Point mutations at the predicted interface between a nanobody and the DUF2835 domain-containing protein from Alkalimonas

The target was the DUF2835 domain-containing protein from Alkalimonas, possibly one domain of it, and the binder was a nanobody. Residues in both chains are numbered sequentially along the sequences shown.

Target sequence: MALYQFFLHLSAEECLGYYQGHYRNLIVTAKSGERIQIPAKHFHRFIQKDGIHGLFTILLDKDGKLIKLIKNS

Starting nanobody, the initial baseline: QVQLQESGGGSVQAGGSLTLSCAASGYTRGITREGWFRQAPGKENEGVAAILISGNEITYADSVKGRFTISRDNAKDTVYLRMNSLKPEDTAIYYCASFDINGSSGMMDIYWGQGTQVTVSS

Co-folded model of the target and the binder:
Amino acid sequence: MALYQFFLHLSAEECLGYYQGHYRNLIVTAKSGERIQIPAKHFHRFIQKDGIHGLFTILLDKDGKLIKLIKNS
Amino acid sequence: QVQLQESGGGSVQAGGSLTLSCAASGYTRGITREGWFRQAPGKENEGVAAILISGNEITYADSVKGRFTISRDNAKDTVYLRMNSLKPEDTAIYYCASFDINGSSGMMDIYWGQGTQVTVSS
């Protein structure tokens, strides 16, 4: 089990790009330095009118599968 | 792969000026946004300014409008943040970041630099 935190700052236009099919995955850098690939579908519930902005925590199992995604702020 | 390197941070007195630079390399074809973000101790990470490489669309946080200017030298792949009329509340680690969409891979690659400290004393 591995737990990572990262900042995400997507504009409203970049969120629209997901629905338009321009990308399906995010690759982010955790505060601890790791590059993490996350299916973008897991973020749709966090979209606001100005996009997605905040600190996120992701919990992965030993195989790297998503267990939990939380917006901390 | 994109690599980002910040420079230009330092200490100044309130009312002073600094210019930050972020040298970038390794961009893929696609839509790329570059920006500056800052983190003060005990505060949330916040956006400061951003520019879209393929167009000249620029955004600023309300707290810096009129004082900070973002610009880009496309020949050098370098983005600048000119900071004027600095205030103690501008004290933070400043990070450049890029948001690079590669339509062929279906990836949005988000990269962060290592950060550069800006300290503004009263």

The structures and every effect on binding described here were computed with a structure prediction model; none was measured in the laboratory, and whether any of these designs really binds is unknown.

I101S changed a CDR3 residue. In the baseline, I101 rested against target H22 and Y23, two neighboring loop residues. The mutation appeared, by prediction, to impair binding to the target severely. The model no longer placed the nanobody with confidence, so no new contacts could be read. A likely reason is that serine, small and polar, offered much less hydrophobic surface to Y23 than isoleucine had. The baseline was kept.

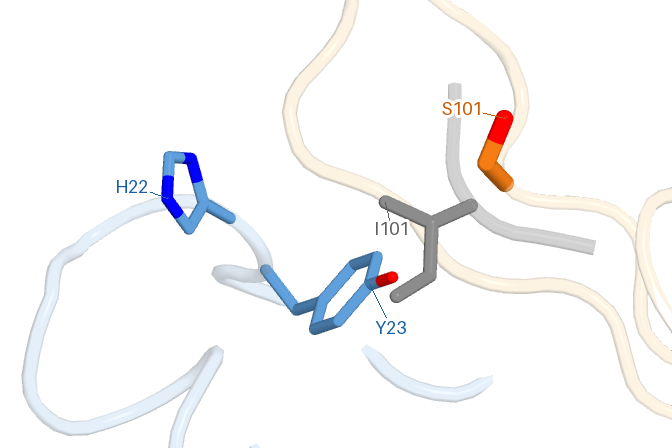
Close-up of I101S with target residues H22 and Y23; the old side chain is gray, the new one orange and the target's residues blue. These views use one predicted model apiece and draw its polar contacts as dashes; some don't hold up in repeat predictions, and the text doesn't count them.

N102V/G103S/M108I altered three CDR3 positions. N102 and G103 made only marginal contact with target H22. M108 lay against target L10, E14, Y23 and L26, and its backbone hydrogen-bonded with the backbones of N25 and I27. It seems that this variant was predicted to bind the target far less strongly than the baseline. Its modelled placement was not reliable, so the contacts do not explain the loss, and the three mutations cannot be separated. The baseline did not change.

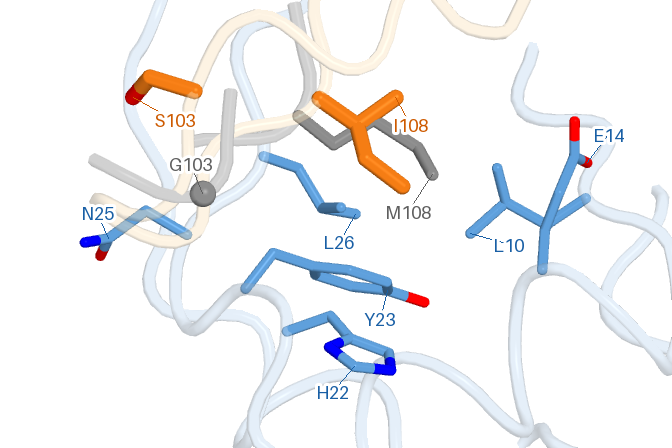
Close-up of M108I and G103S with target residues L10, E14, H22, Y23, N25 and L26.

R33P/F99Y/G103D combined one CDR1 mutation with two in CDR3. The side chain of R33 hydrogen-bonded to the backbone of target H9 and formed a salt bridge with E14, a helix residue. F99 packed against H9, and G103 only grazed H22. Computed against the baseline, the variant was strongly negative for predicted binding, again without a dependable pose. Proline carries no charge to pair with E14, which may have contributed, but the other two mutations could also have done harm. The baseline stood.

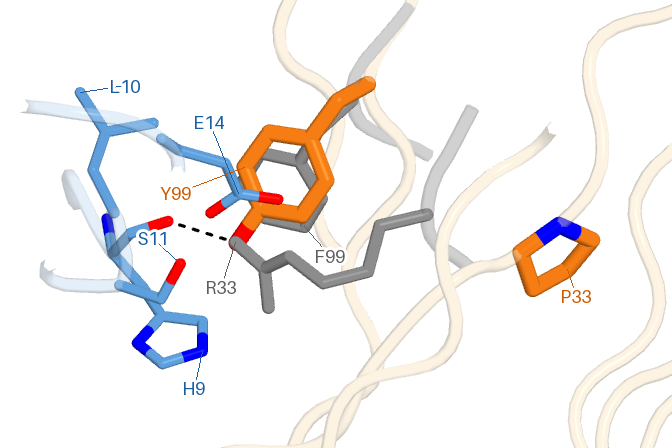
Close-up of F99Y and R33P with target residues H9, L10, S11 and E14.

D109Y replaced an acidic CDR3 residue that packed against target I27, in a strand. Predicted binding went up, by a plain margin. Y109 still packed against I27, so the list of contacts at this position did not change. The gain may reflect the larger, aromatic tyrosine suiting a hydrophobic isoleucine better than a charged aspartate did. Elsewhere, binder E57 came close to target E13, a pairing of like charges that would not be expected to help. D109Y became the new baseline.

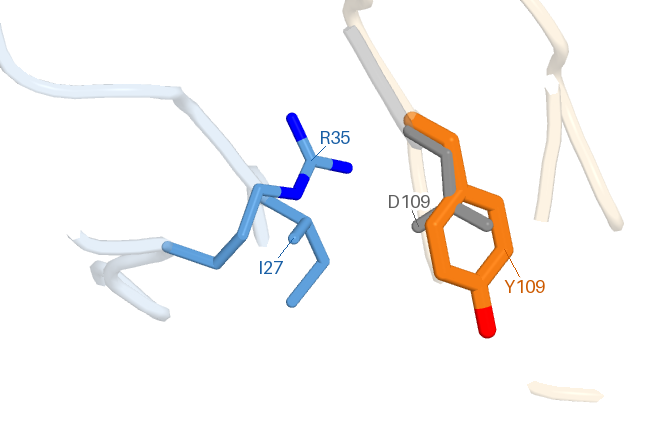
Close-up of D109Y with target residues I27 and R35.

D100V/M108I/I110F was built on D109Y. D100 had no steady contact with the target. M108 now packed against target E14, Y23 and L26 and kept its backbone hydrogen bonds with N25 and I27. I110 contributed through its backbone, which hydrogen-bonded with the backbone of I27 and also to R35. All told, the variant was predicted to bind the target much more weakly. The model gave no trustworthy arrangement from which to judge the cause, and the three mutations were not separated. D109Y remained the baseline.

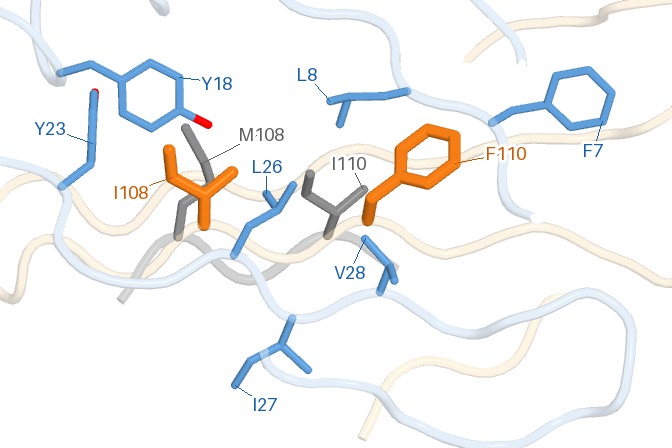
Close-up of M108I and I110F with target residues F7, L8, Y18, Y23, L26, I27 and V28.

L52R introduced a positive charge in CDR2, where L52 had only brushed against target E13. In the prediction, the mutation appeared to have essentially no effect on binding. R52 did pack against E13 and form a salt bridge with it, as opposite charges would be expected to do. The extra contact brought no computed advantage, and the contacts do not show why. The variant was not carried forward.

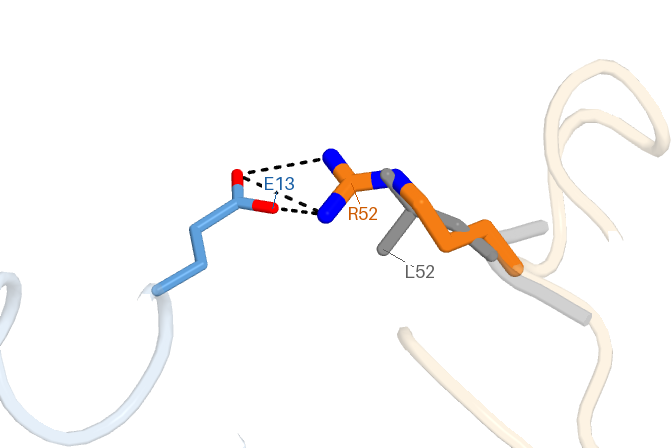
Close-up of L52R with target residue E13.

I110F tested this CDR3 position alone. As before, I110 held the strand through backbone hydrogen bonds with target I27 and to R35. The I110F variant was predicted to bind the target less strongly than the baseline, by a plain but not drastic margin. F110 packed against target F7, L8 and H9 and kept the backbone pairing with I27, but the hydrogen bond to R35 was gone. Binder R33 also lost its packing against E14, although F37, Y95 and W112 gained contact with F7. The added aromatic contacts apparently did not make up for what was lost. D109Y was retained.

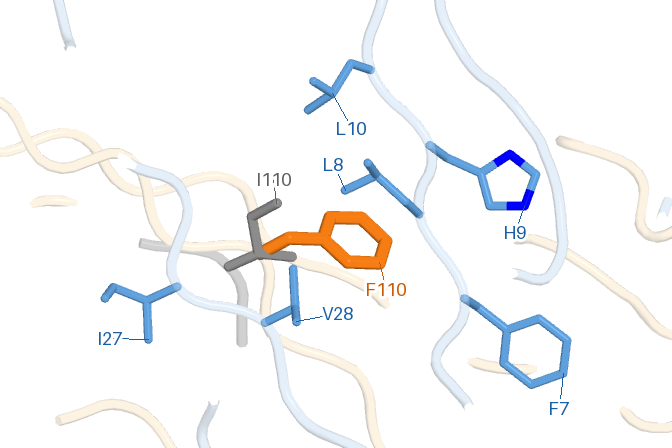
Close-up of I110F with target residues F7, L8, H9, L10, I27 and V28.

M107A/M108I/I110F changed three hydrophobic residues close together in CDR3. M107 packed against target N25, I27 and Q37, while M108 and I110 had the contacts already described. Computed against the baseline, the variant was strongly negative for predicted binding, and no confident complex emerged. Alanine is much smaller than methionine and would cover less of the strand, a plausible contribution that this combination cannot isolate. The baseline was unchanged.

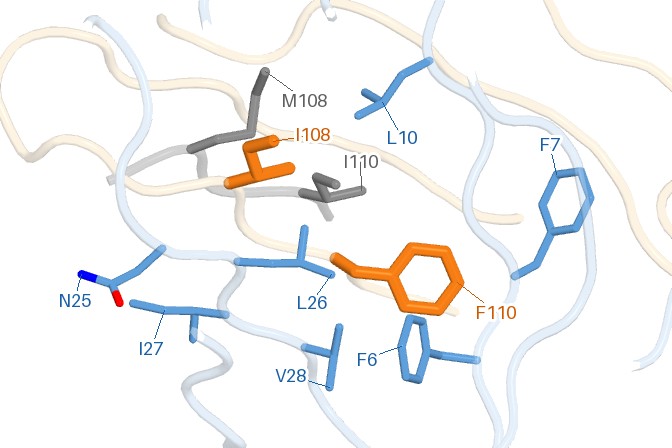
Close-up of M108I and I110F with target residues F6, F7, L10, N25, L26, I27 and V28.

R33S/F99V/G106K affected one position in CDR1 and two in CDR3. R33 had its hydrogen bond to the backbone of target H9 and its salt bridge with E14, F99 packed against L10, and the backbone of G106 hydrogen-bonded with the backbones of R24 and N25. Predicted binding fell sharply, and the pose was lost. Serine cannot replace the charge of R33, and lysine brought a positive charge to a position that contacts target R24. Either change might have been unfavorable, but neither was tested alone here. D109Y remained in place.

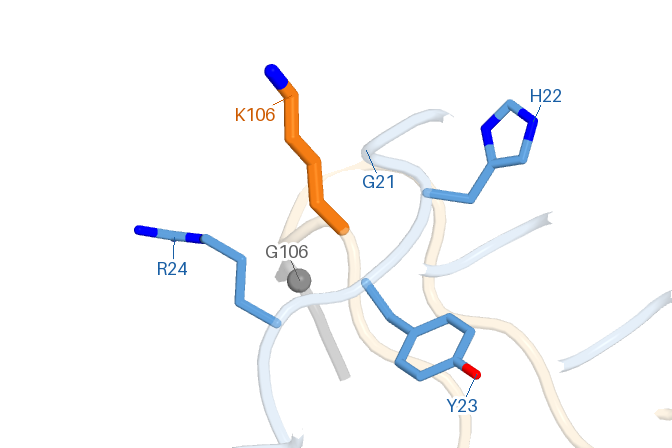
Close-up of G106K, laid onto the earlier design's pose, with target residues G21, H22, Y23 and R24.

R33N isolated the CDR1 position, with the same starting contacts to target H9 and E14. All told, the variant was predicted to bind the target much more weakly. No reliable placement was obtained. Asparagine is polar but shorter and uncharged, so it could not form the salt bridge with E14, which is the likeliest reason. Because this was a single mutation, the predicted loss can be assigned to position 33. The baseline was kept.

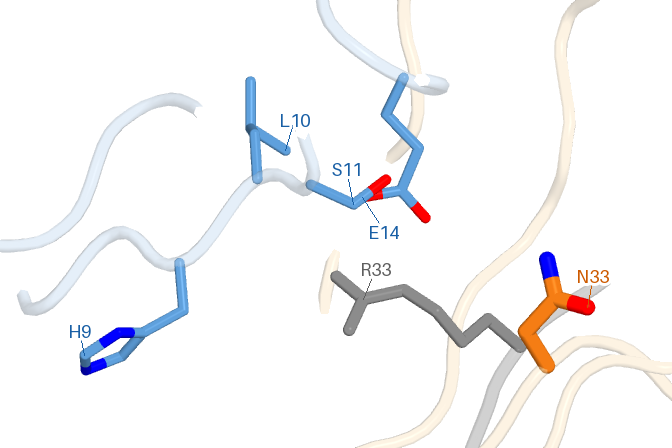
Close-up of R33N, laid onto the earlier design's pose, with target residues H9, L10, S11 and E14.

L52F/F99I/G103S combined one CDR2 mutation with two in CDR3. L52 barely reached target E13, F99 packed against L10, and G103 skimmed H22. Together the mutations appeared, in the model, to improve binding to the target by a plain margin. F52 packed against S11, I99 made only light contact with H9, L10 and E14, and S103 still only skimmed H22. M108 gained L10 but lost E14, W112 gained F7, and R33 no longer packed against E14. With contacts both gained and lost, the source of the improvement is unclear, and no single mutation can be credited. This variant, which also carried D109Y, became the new baseline.

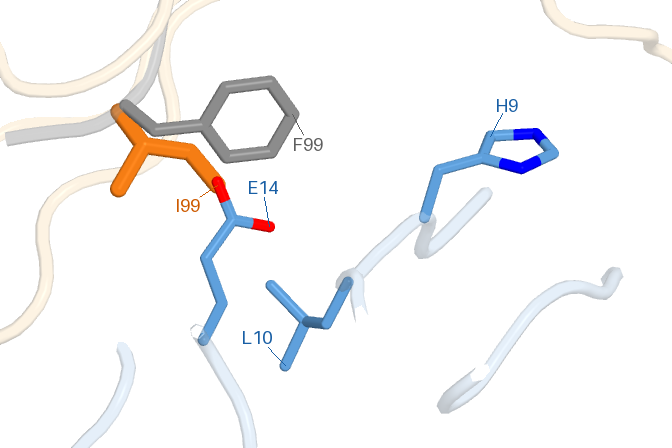
Close-up of F99I with target residues H9, L10 and E14.

N56G/I99P/Y109A was built on that design. N56, in CDR2, had no steady contact, I99 touched target H9, L10 and E14 lightly, and Y109 packed against I27. It seems that the variant was predicted to bind far less strongly than the baseline. G56 remained without contact, P99 kept only a slight touch on E14, and A109 still packed against I27. Proline restricts the backbone and alanine is much smaller than tyrosine; either could have mattered, but the data do not separate them. The baseline stayed as it was.

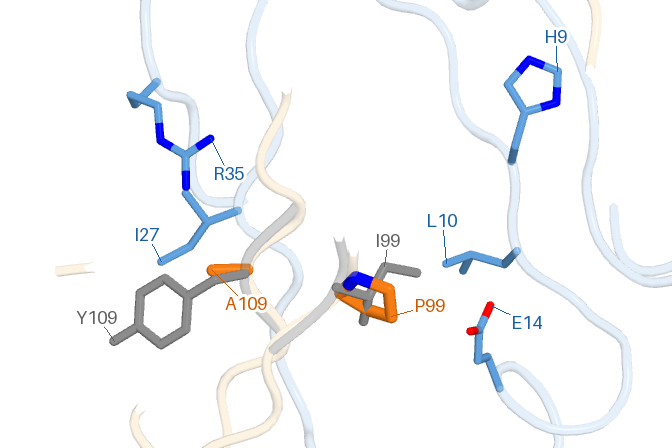
Close-up of Y109A and I99P with target residues H9, L10, E14, I27 and R35.

R33A/N102T/Y109R removed one arginine and introduced another. R33 still hydrogen-bonded to the backbone of target H9 and paired with E14, N102 hardly touched H22, and Y109 packed against I27. Computed against the baseline, the variant was strongly negative for predicted binding, with no usable pose. Alanine lacks the charge needed to pair with E14, which agrees with the result for R33N, though Y109R may also have contributed. The variant was set aside.

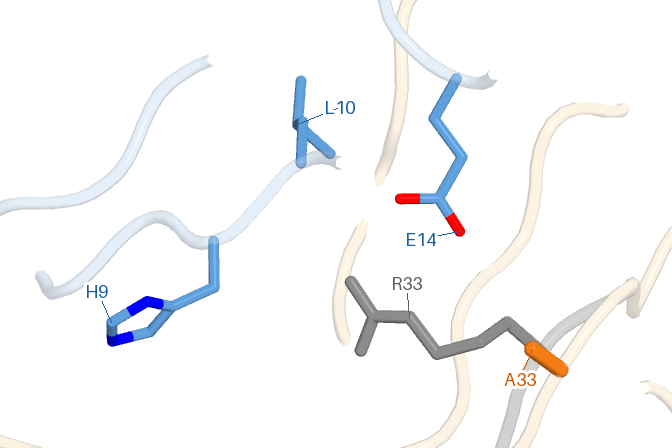
Close-up of R33A, laid onto the earlier design's pose, with target residues H9, L10 and E14.

I99V/I101T/G106N changed three CDR3 positions. I99 had its light contacts, I101 packed against target H22 and Y23, and the backbone of G106 paired with those of R24 and N25. Predicted binding stayed about level. V99 touched L10 and E14, T101 lost steady contact, and N106 kept both backbone hydrogen bonds. M108 gained E14, while I110 gained L10 and V28, which may have compensated for the loss at position 101. The baseline was not replaced.

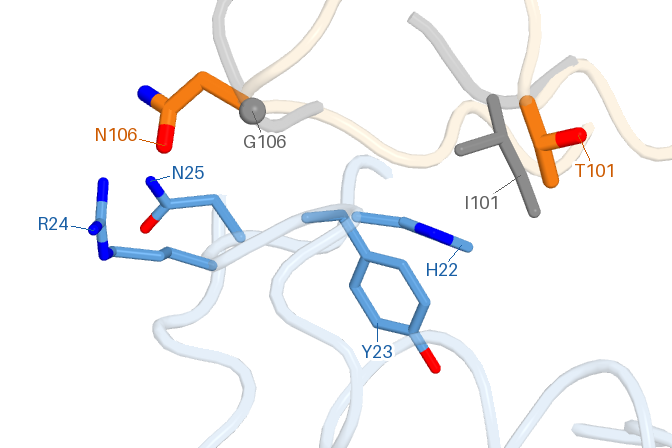
Close-up of G106N and I101T with target residues H22, Y23, R24 and N25.

T32Y placed a large aromatic residue in CDR1, where T32 had no steady contact with the target. All told, the variant was predicted to bind the target more weakly, by a plain margin. Y32 packed against target E14, the residue that pairs with binder R33, and F52 lost its contact with S11. A bulky aromatic ring against a charged glutamate is probably a poor match. The baseline held.

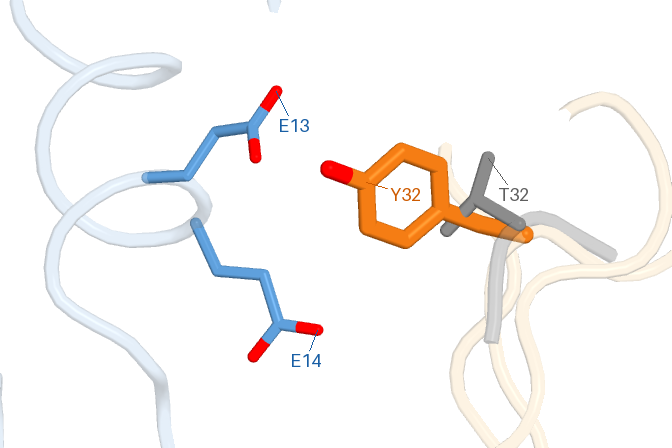
Close-up of T32Y with target residues E13 and E14.

M108I was now tested alone. M108 packed against target L10, Y23 and L26, with backbone hydrogen bonds to N25 and I27. The mutation appeared to have almost no effect on predicted binding. I108 kept all of these contacts, probably because isoleucine and methionine are both hydrophobic and similar in size. Around it, I101 exchanged H22 for E14, S103 gained a hydrogen bond to H22, I110 gained L26, and F52 lost S11. The baseline was retained.

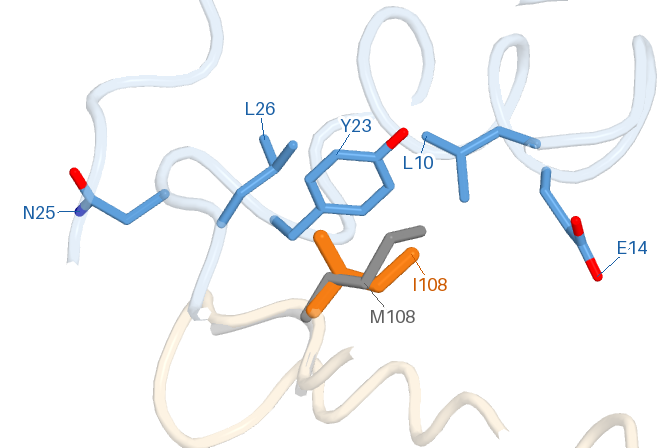
Close-up of M108I with target residues L10, E14, Y23, N25 and L26.

I110F was repeated on this later baseline, where I110 again made backbone hydrogen bonds with target I27 and to R35. It seems that the variant was predicted to bind about as strongly as the baseline, unlike the same mutation on D109Y alone. F110 packed against F7, L8 and H9 and kept the pairing with I27, but the bond to R35 was lost. F37 and Y95 gained F7, whereas F52 lost S11, Y111 lost R35 and W112 lost H9. Gains and losses may roughly have cancelled. The design was not adopted.

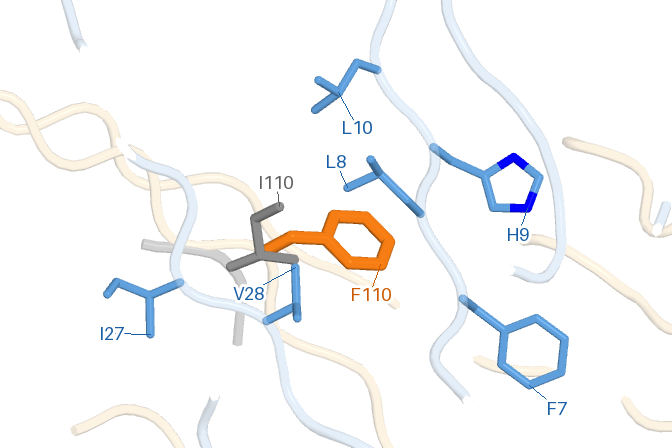
Close-up of I110F with target residues F7, L8, H9, L10, I27 and V28.

Y109F/I110L/Y111N changed three adjacent CDR3 residues. Y109 packed against target I27, I110 made its two backbone hydrogen bonds, and Y111 packed against R35. Computed against the baseline, the variant was flat for predicted binding. F109 kept I27. L110 packed against L8, L10 and L26, kept the backbone pairing with I27 and exchanged the bond to R35 for one to T29. N111 hydrogen-bonded to R35. F52 and I101 lost their contacts, which may have offset these gains. The baseline was left unchanged.

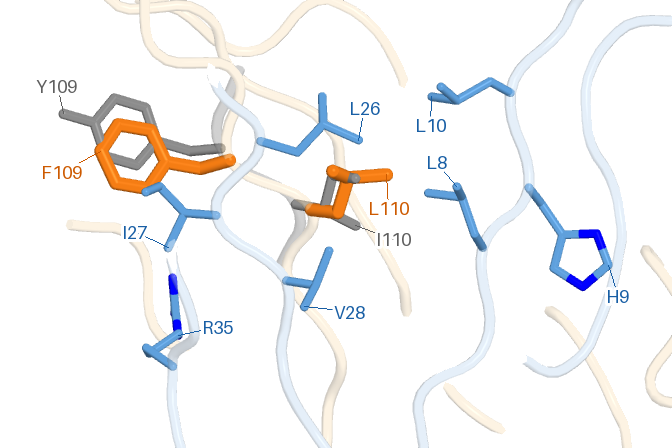
Close-up of I110L and Y109F with target residues L8, H9, L10, L26, I27, V28 and R35.

The best design overall was therefore the starting nanobody with L52F/F99I/G103S/D109Y, which was predicted to bind far more strongly than the start.

Final nanobody: QVQLQESGGGSVQAGGSLTLSCAASGYTRGITREGWFRQAPGKENEGVAAIFISGNEITYADSVKGRFTISRDNAKDTVYLRMNSLKPEDTAIYYCASIDINSSSGMMYIYWGQGTQVTVSS

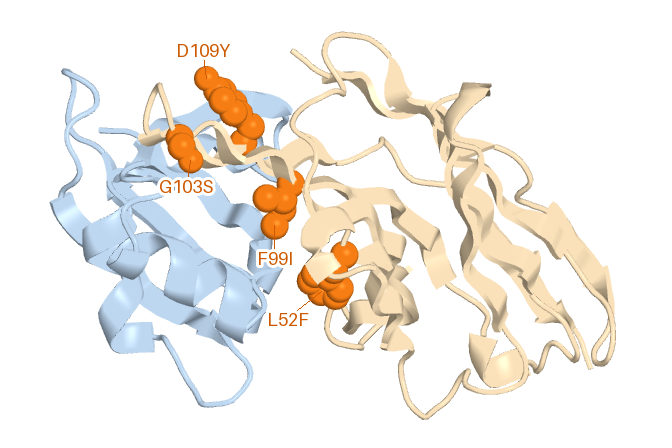
The whole final complex, with the target in pale blue, the binder in pale orange and the side chains that differ from the start as orange spheres.

For this target, the predictions favor a binder that keeps an arginine at position 33, facing E14 and the backbone of H9. Asparagine alone was predicted to be very damaging there, and proline, serine and alanine each appeared only in combinations that were predicted to fail badly. At position 109, tyrosine over I27 was favored above aspartate, and phenylalanine was tolerated within a neutral combination; alanine and arginine occurred only in combinations with much weaker predicted binding. Position 108 needs a hydrophobic side chain against L10, Y23 and L26, and methionine and isoleucine served about equally when compared directly.

Other positions depended on context or remain uncertain. Isoleucine at 101 suits H22 and Y23: serine was predicted to be very harmful in the starting design, yet threonine was tolerated in a later combination. At 110, the backbone pairing with I27 persisted wherever a pose could be read, and phenylalanine was unfavorable in one background and neutral in another. Position 106 also works through its backbone; asparagine was tolerated in combination, while lysine appeared only in a variant with a sharp predicted loss. M107 covers N25, I27 and Q37, but its replacement was never isolated. Phenylalanine at 52, isoleucine at 99 and serine at 103 were favored as a set, without showing which of them mattered.

The predictions advise most clearly against losing the positive charge at 33 and against placing a bulky aromatic residue at 32, beside E14. They also suggest that an added contact is not enough by itself: the new salt bridge from R52 to E13 brought no predicted gain.